Replacements in an antibody Fv against a Flammeovirga mRNA interferase

The target, an mRNA interferase from Flammeovirga: MKRGEIWLIDFDPSRGKEQKKVRPALIIGSDHLNGLPIRIILPITGTQRITHVAITASQDNGLIKDSFIDTVQIKSFSNERLIKKMGVIDNMTFAKVLAKVSHNLGLN

The starting binder, an Fv with heavy and light variable domains: VH: EVQLVESGGGLVQPGGSLRLSCAASGFSISDYDMHWVRQAPGKGLEWVAKIQASNGNTYYADSVKGRFTISADTSKNTAYLQMNSLRAEDTAVYYCSRDLSGGTSNYLAYWGQGTLVTVSS VL: DIQMTQSPSSLSASVGDRVTITCRASQDIDIEVAWYQQKPGKAPKLLIYSDDTLQSGVPSRFSGSRSGTDFTLTISSLQPEDFATYYCQQDSPVLLPTFGQGTKVEIK

Predicted structure:
């Protein structure tokens, strides 16, 4: 579970229910944090927003259709919620994501 | 006006090959994802394959992966489905379809009339 | 993989009846649903997309809704031309498109 990987993640906070909400997400946390039992992620959605970064679907990233990375909804999830690796983001798109996150956090 | 016209269907023996064509008009196939959907006689719809306009990436249902190849020729504004190693269960009407939104959804807004493929000894 | 289970498989109704068809997703993955109408010997026709958005040229007696993983097509007042088979189809960034098995609507 490394930085730049795209995973299916269980976002459902309700335990014990049969219905689960599983969504794709991008791992953005630095790999020096990988000793922790959590990962820092951005959700991937089908909805275009000004705060989202477009990602083109490919065999390498495992997406089925062109999608959008939500750069505002930064979340930390337990490693147990990471269900299946879908693929890896391309370097150019990842650079755009990190630039947008940095801007959203006022770091530039 | 958007139109899709399939051709190339027919009778073929098991193990044989067939190439379907989908001639598009009223839009450029370079701007939209093109799909194939099939329907066996008396059965429901089964999604088969798509090709992305933006990058040429292809996706296949597990039932056809390795045997079927979707392609597009933008100069002829035509999509193709090359079907190899055909089996009796591939017998169906094959529809060509165009997505609604140009690659950000898999909603099938426009459909051709279909072409019948029969795989029989 | 996700299953889209339609119910009922078939129904008989009279002109003017309210008809409801349900499609259930086997998982709450990030999906949206389209509905198609197919008459015998014809290609399917898109009625509704994004759960509840009516396609251009489709009569307003058709509507769509969603509750969790249950997706519903409603025909508020059945007309003779509505005799057809109806299919749901899921759209997802993570799963290949799949159709429900279909619901045949017959007029008494």
């Amino acid at each position: 579970m490394k930085r730049g990987e795209i995973w299916l993640i269980d976002f459902d906070p309700s335990r014990g229910k049969e219905q689960k909400k599983v969504r794709p997400a991008l791992i953005i946390g630095s790999d020096h944090l990988n000793g922790l039992p959590i990962r820092i992620i951005l959700p991937i959605t089908g909805t275009q927003r000004i705060t989202h970064v477009a990602i083109t679907a490919s065999q390498d990233n495992g997406l089925i259709k062109d999608s959008f990375i939500d750069t505002v909804q930064i979340k930390s999830f337990s490693n147990e919620r990471l269900i299946k690796k879908m693929g890896v983001i391309d370097n150019m798109t990842f650079a755009k994501v990190l630039a947008k996150v940095s801007h959203n956090l006022g770091l530039n | 006006e958007v139109q899709l016209v399939e051709s190339g269907g027919g009778l073929v023996q098991p193990g044989g090959s067939l190439r379907l064509s989908c001639a598009a008009s009223g839009f450029s196939i370079s701007d939209y994802d093109m799909h194939w959907v099939r329907q066996a006689p008396g059965k429901g719809l089964e999604w088969v394959a798509k090709i992305q306009a933006s990058n040429g990436n292809t996706y296949y249902a597990d039932s056809v992966k390795g045997r079927f190849t979707i392609s597009a020729d933008t100069s002829k504004n035509t999509a193709y489905l090359q079907m190899n190693s055909l089996r009796a269960e591939d017998t169906a009407v094959y529809y060509c379809s165009r997505d609604l939104s140009g690659g950000t959804s898999n909603y099938l807004a426009y459909w051709g009339q279909g072409t019948l493929v029969t795989v029989s000894s | 993989d996700i299953q889209m289970t339609q119910s009922p498989s078939s129904l008989s109704a009279s002109v003017g009846d309210r008809v409801t068809i349900t499609c259930r997703a086997s998982q709450d993955i990030d999906i949206e649903v389209a509905w198609y109408q197919q008459k015998p010997g014809k290609a399917p026709k898109l009625l509704i997309y994004s759960d509840d958005t009516l396609q251009s040229g489709v009569p307003s007696r058709f509507s769509g809704s969603r509750s969790g993983t249950d997706f519903t097509l409603t025909i508020s007042s059945l007309q003779p031309e509505d005799f057809a088979t109806y299919y749901c189809q899921q759209d997802s960034p993570v799963l290949l498109p799949t159709f429900g098995q279909g619901t045949k609507v017959e007029i008494k």

Residues are numbered sequentially along each chain shown, without an antibody numbering scheme. Binder residues are marked heavy or light. Every structure and every effect on binding described here is computed rather than measured.

The site combines loop and strand. One target loop stretch supplies Thr56 to Gln59 and Gly62 to Asp66, with Ser67 following in a strand. Another part runs from Lys20 and Lys21, in a loop, into the strand residues Val22, Arg23 and Pro24. Target Leu8 and Met86, also in strands, add nonpolar surface.

In the starting model, heavy CDR-H2 makes hydrogen bonds along the first stretch, and CDR-H3 meets target Asp66. Light CDR-L1 lies along target Lys21 to Arg23, while CDR-L3 reaches target Ile64, Lys65 and the nonpolar surface. Each round makes a replacement in the parent sequence, meaning the best design so far, and is judged against that parent.

Round 1. Against the parent sequence, heavy Lys50Val is predicted to leave a much poorer binder. In the parent, this CDR-H2 lysine donates a hydrogen bond to the backbone of target Ile64. Valine is short and branched, with no side-chain donor to take over that job. The variant cannot be placed reliably on the target, so there are no new contacts to inspect. Loss of the lysine's reach and polar tip is a plausible cause, and Lys50 stays.

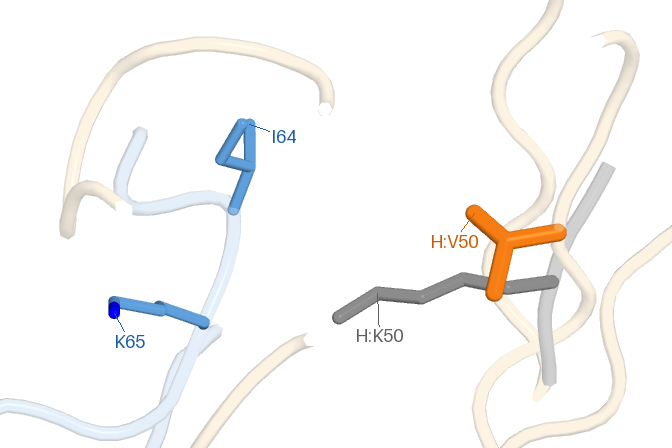
Heavy Lys50Val beside target Ile64 and Lys65, with the old side chain in gray, the new one in orange and target residues in blue. Only one of the repeated predictions is pictured each time, with dashes for its possible hydrogen bonds; the text follows the consensus of the predictions, so the two can differ.

Round 2. With light Leu96Tyr, the binder is expected to grip the target less well. Leu96, in CDR-L3, rests against target Ile64, a simple pairing of aliphatic side chains. Tyrosine brings a larger, rigid ring and a hydroxyl that needs a partner if buried. The prediction settles on no dependable arrangement for this complex, so we can only infer that the ring fits the space poorly. The replacement is dropped.

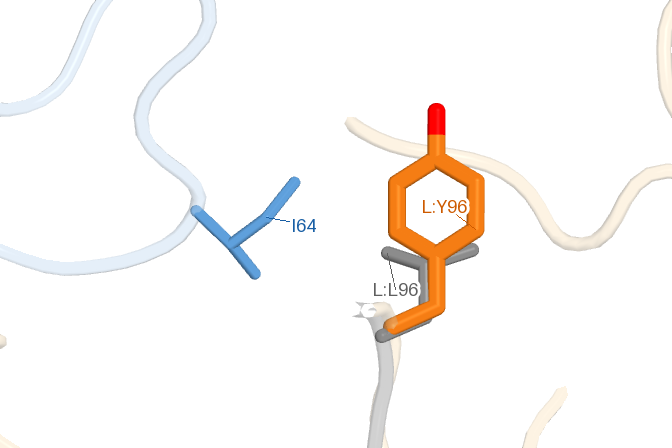
Light Leu96Tyr, shown with target Ile64.

Round 3. The light Ser92Asp variant, built from the parent sequence, is predicted to be by far the weaker binder. Ser92 sits in CDR-L3 and only grazes target Ile64 and Lys65. An acid near that lysine might look attractive, but light Asp91 already forms a salt bridge with it. A second carboxylate next door could be costly to bury or could disturb the loop. The modelled placement is too uncertain to test either idea, and serine is retained.

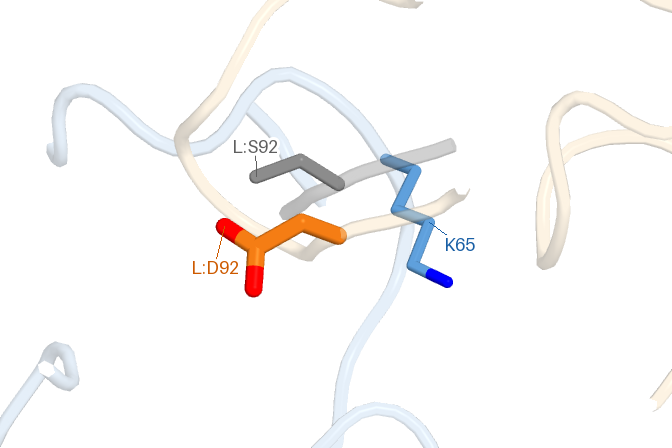
Light Ser92Asp, shown with target Lys65.

Round 4. Heavy Ser30Asn is predicted to give a better binder than the parent sequence. Neither serine nor asparagine at this CDR-H1 position makes a persistent contact with the target. The differences appear elsewhere: light Pro93 now lies against target Pro24, while heavy Asn55 loses its hydrogen bond to the backbone of target Ala57. A small shift in how the Fv sits may be responsible, but the contacts do not clearly explain the gain. Asn30 joins the parent sequence.

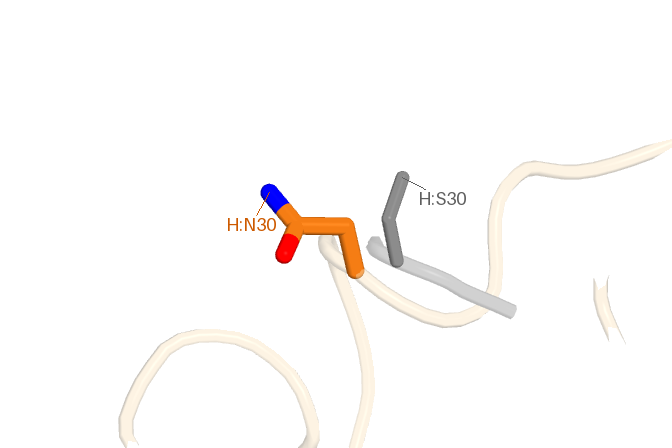
Heavy Ser30Asn, with no target residue near enough to be drawn.

Round 5. With heavy Gly103Ala, the binder's predicted grip on the target is weaker. Gly103, in CDR-H3, makes a backbone-to-backbone hydrogen bond with target Asp66. Alanine keeps that bond and adds contact with the same aspartate, so the extra contact brings no net benefit. Glycine permits close approaches and backbone angles that other residues find costly, and one of these freedoms may matter here. The parent keeps its glycine.

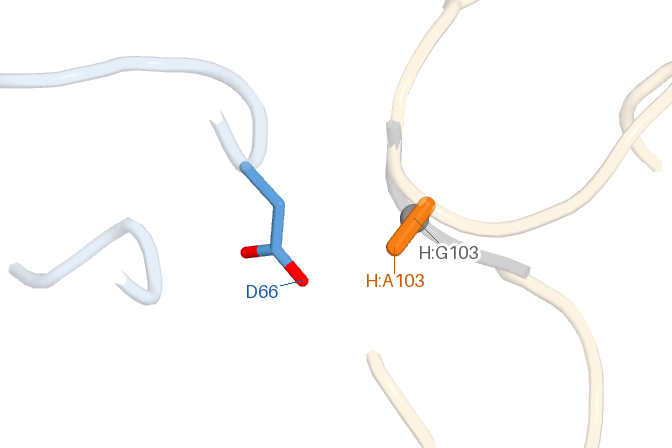
Heavy Gly103Ala, shown with target Asp66.

Round 6. Built from the parent sequence, the heavy Asp33Glu variant is computed to be the stronger binder. The replacement keeps the negative charge and lengthens this CDR-H1 side chain by a methylene group. Neither residue touches the target consistently, and the change seen elsewhere is a loss: heavy Gln52 gives up its hydrogen bond to target Asp66. The contacts therefore leave the improvement unexplained. Glu33 is carried forward alongside Asn30.

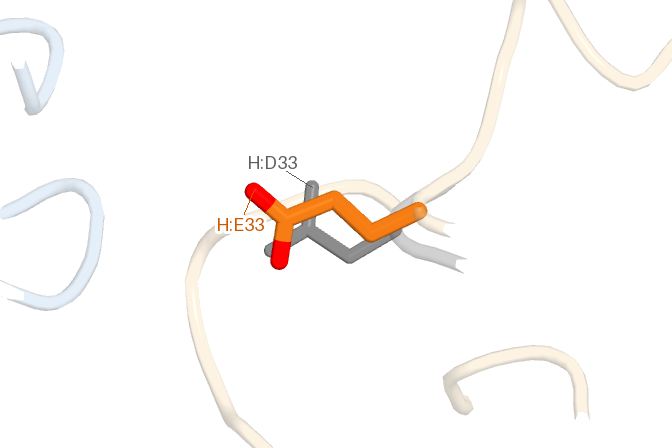
Heavy Asp33Glu, which has no target residue close enough to show.

Round 7. Against the parent sequence, heavy Ser105Arg is predicted to leave a far poorer binder. The small, neutral serine in CDR-H3 makes only glancing contact with target Lys65. Arginine puts a positive charge close to that lysine's own. Repulsion is the likely cost, perhaps made worse by crowding around the residue that light Asp91 uses for its salt bridge. Ser105 remains.

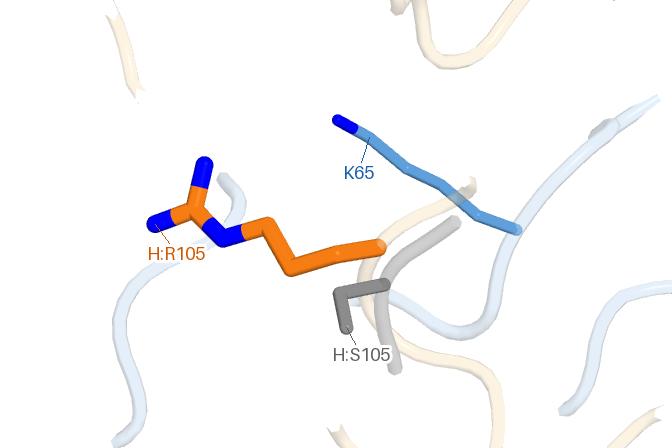
Heavy Ser105Arg, shown with target Lys65.

Round 8. With heavy Asn57Leu, the binder is expected to hold the target less firmly. Asn57, in CDR-H2, donates a hydrogen bond to the backbone of target Ala57 and leans on target Ser58. Leucine is similar in size and touches target Ala57, Ser58 and Gln59, but its side chain cannot make a hydrogen bond. This exposed, polar piece of loop appears to favor a partner for its backbone over broader nonpolar contact. Asparagine is kept.

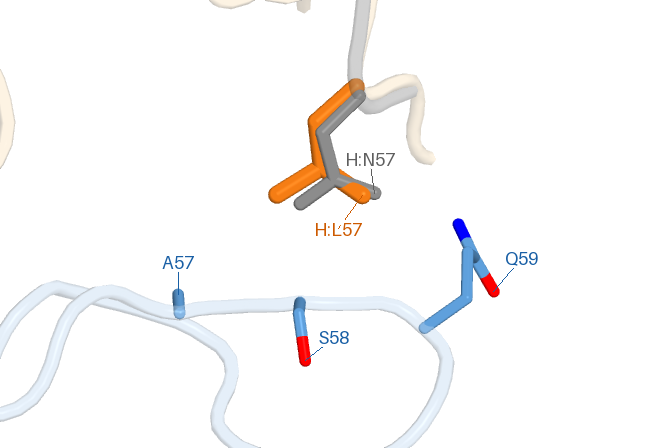
Heavy Asn57Leu, shown with target Ala57, Ser58 and Gln59.

Round 9. The light Pro93Val variant is predicted to be a weaker binder than its parent. In CDR-L3, Pro93 sits against target Pro24 and Lys65, and its backbone is hydrogen-bonded to that of target Ile64. Valine preserves all of this and also reaches target Ser67, so no missing contact accounts for the result. Proline's ring restricts the backbone, and it may hold the loop in a shape that suits the site. The replacement is not adopted.

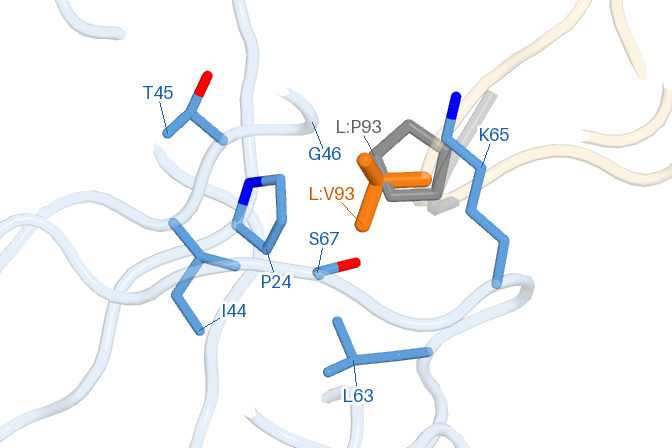
Light Pro93Val among target residues that include Pro24, Lys65 and Ser67.

Round 10. Against the parent sequence, heavy Gln52Arg is predicted to make a better binder. Having lost its hydrogen bond in round 6, this CDR-H2 glutamine only brushes target Thr56, Ala57 and Asp66. Arginine is longer and positively charged, and it forms a salt bridge with Asp66, which probably explains the gain. Compare round 7, where the same side chain faces a lysine: the value of a charge depends on its immediate neighbor. Arg52 enters the parent sequence.

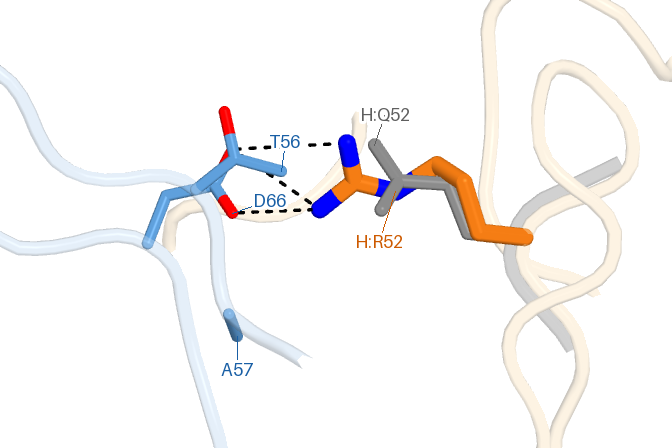
Heavy Gln52Arg, shown with target Thr56, Ala57 and Asp66.

Round 11. With light Val94Leu, the modelled grip on the target is poorer. Val94, in CDR-L3, nestles against the nonpolar patch formed by target Leu8, Pro24 and Met86. Leucine keeps those contacts and extends to target Val22. The chemistry still matches, so shape is the more likely problem, with the longer side chain perhaps fitting less comfortably than the compact one. The contacts alone do not establish this. Valine stays.

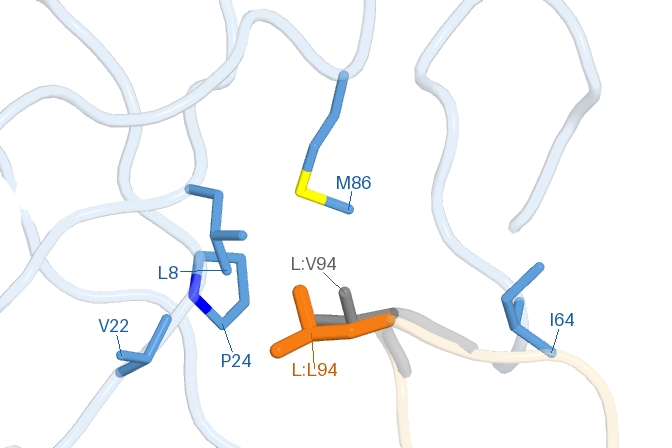
Light Val94Leu, shown with target Leu8, Val22, Pro24, Ile64 and Met86.

Round 12. The light Pro97Trp variant, built from the parent sequence, is computed to be much the weaker binder. Pro97, in CDR-L3, has only slight contact with target Ile64. Tryptophan presses against that isoleucine, but the neighboring light Leu96 loses its own contact there. Like charges also draw together elsewhere, light Asp28 with target Asp12 and light Arg66 with target Lys21. Together these changes suggest that the bulky ring, or the loss of proline, reshapes the loop and shifts the light chain on the target. Pro97 is retained.

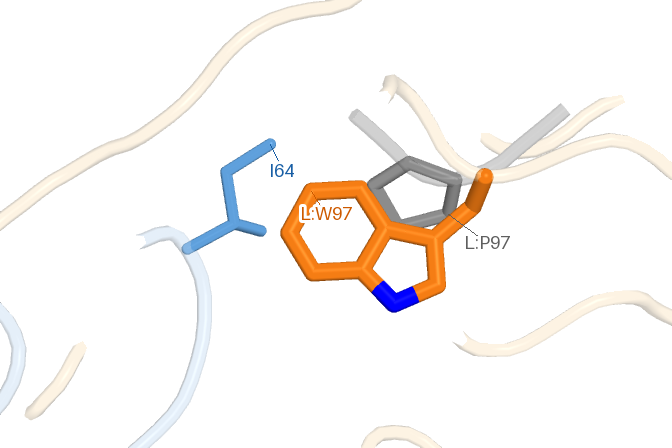
Light Pro97Trp, shown with target Ile64.

Round 13. Against the parent sequence, heavy Thr58Val is predicted to leave binding about unchanged. This CDR-H2 residue makes a hydrogen bond to target Gln59 through its own backbone, and valine does the same. The two side chains have nearly the same shape, with a methyl group in place of the hydroxyl. That hydroxyl seems to contribute little to the interface. With no gain to carry forward, the parent keeps threonine.

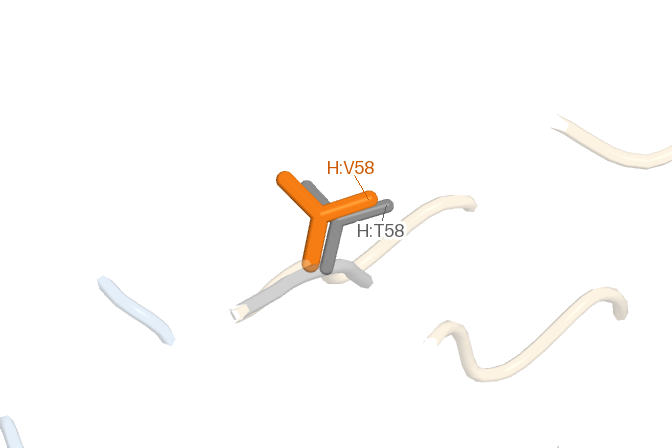
Heavy Thr58Val, with no target residue lying close enough to appear.

Round 14. With light Asp91Gln, the binder is predicted to grip the target less well. Asp91, in CDR-L3, both touches target Lys65 and forms a salt bridge with it. Neutral glutamine keeps the touch and loses the charge pairing. New hydrogen bonds appear from the backbone of heavy Thr104 to target Lys65 and from the backbone of light Asp28 to target Arg23, but they apparently do not make up for the salt bridge. Aspartate remains.

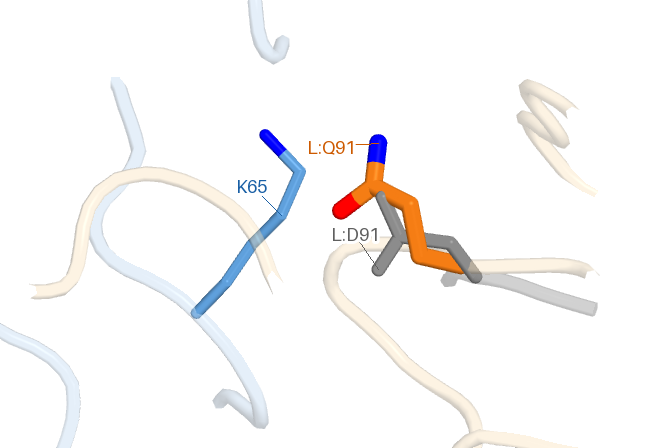
Light Asp91Gln, shown with target Lys65.

Round 15. The heavy Gly103Ile variant is expected to be a weaker binder than the parent sequence. With isoleucine at this CDR-H3 position, the backbone hydrogen bond to target Asp66 disappears and only a faint contact remains. Alanine keeps that bond in round 5 and also fares worse, so the lost bond is unlikely to be the whole explanation. Both results fit a position that needs glycine's small size or backbone freedom. Gly103 stays.

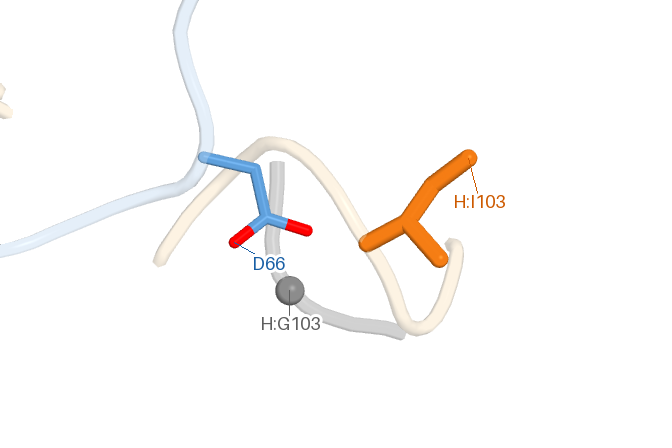
Heavy Gly103Ile, shown with target Asp66.

The best design overall is heavy Ser30Asn + Asp33Glu + Gln52Arg, with the light chain unchanged. It is predicted to bind far better than the starting Fv, and its interface is modelled with confidence.

Its sequence: VH: EVQLVESGGGLVQPGGSLRLSCAASGFSINDYEMHWVRQAPGKGLEWVAKIRASNGNTYYADSVKGRFTISADTSKNTAYLQMNSLRAEDTAVYYCSRDLSGGTSNYLAYWGQGTLVTVSS VL: DIQMTQSPSSLSASVGDRVTITCRASQDIDIEVAWYQQKPGKAPKLLIYSDDTLQSGVPSRFSGSRSGTDFTLTISSLQPEDFATYYCQQDSPVLLPTFGQGTKVEIK

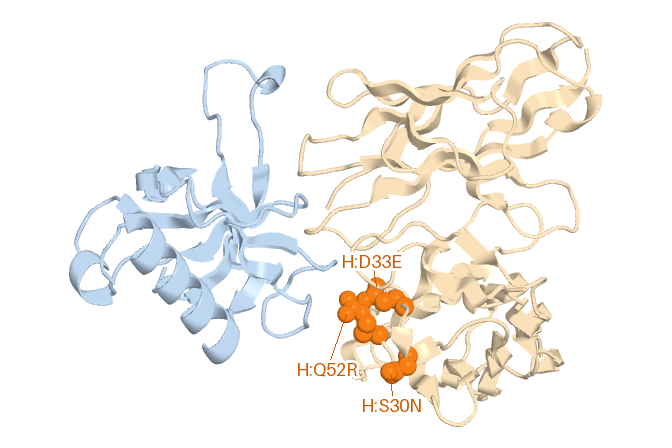
The whole final complex, with the target in pale blue, the binder in pale orange and the side chains that differ from the start as orange spheres.

The predictions favor a binder organized around target Ile64, Lys65 and Asp66. At Ile64, they favor a long donor to the backbone at heavy Lys50, an aliphatic neighbor at light Leu96 and the backbone pairing made by light Pro93. The adjacent charges each call for an opposite partner, light Asp91 for Lys65 and heavy Arg52 for Asp66. Heavy Gly103 pairs with the backbone of Asp66 and is preferred to both larger residues tried.

Along target Ala57 to Leu63, the models favor a polar side chain at heavy Asn57 that can bond to the backbone, while heavy position 58 accepts threonine or valine. The patch of target Leu8, Pro24 and Met86 favors a compact nonpolar residue, light Val94. Heavy Tyr59, against target Ser58, Gln59, Leu63 and Ile64, and light Asp28 to Asp30, along target Lys21 to Arg23, also carry contacts, though no round tests them. Heavy Asn30 and Glu33 are favored for reasons the contacts do not reveal.

The predictions argue against a positive charge beside target Lys65, an added acid at light position 92, large rings at light positions 96 and 97, and giving up the CDR-L3 prolines for the residues tried. They also disfavor trading a side-chain hydrogen bond or salt bridge for plain contact, and at this site a residue that touches more of the target is often predicted to bind less well.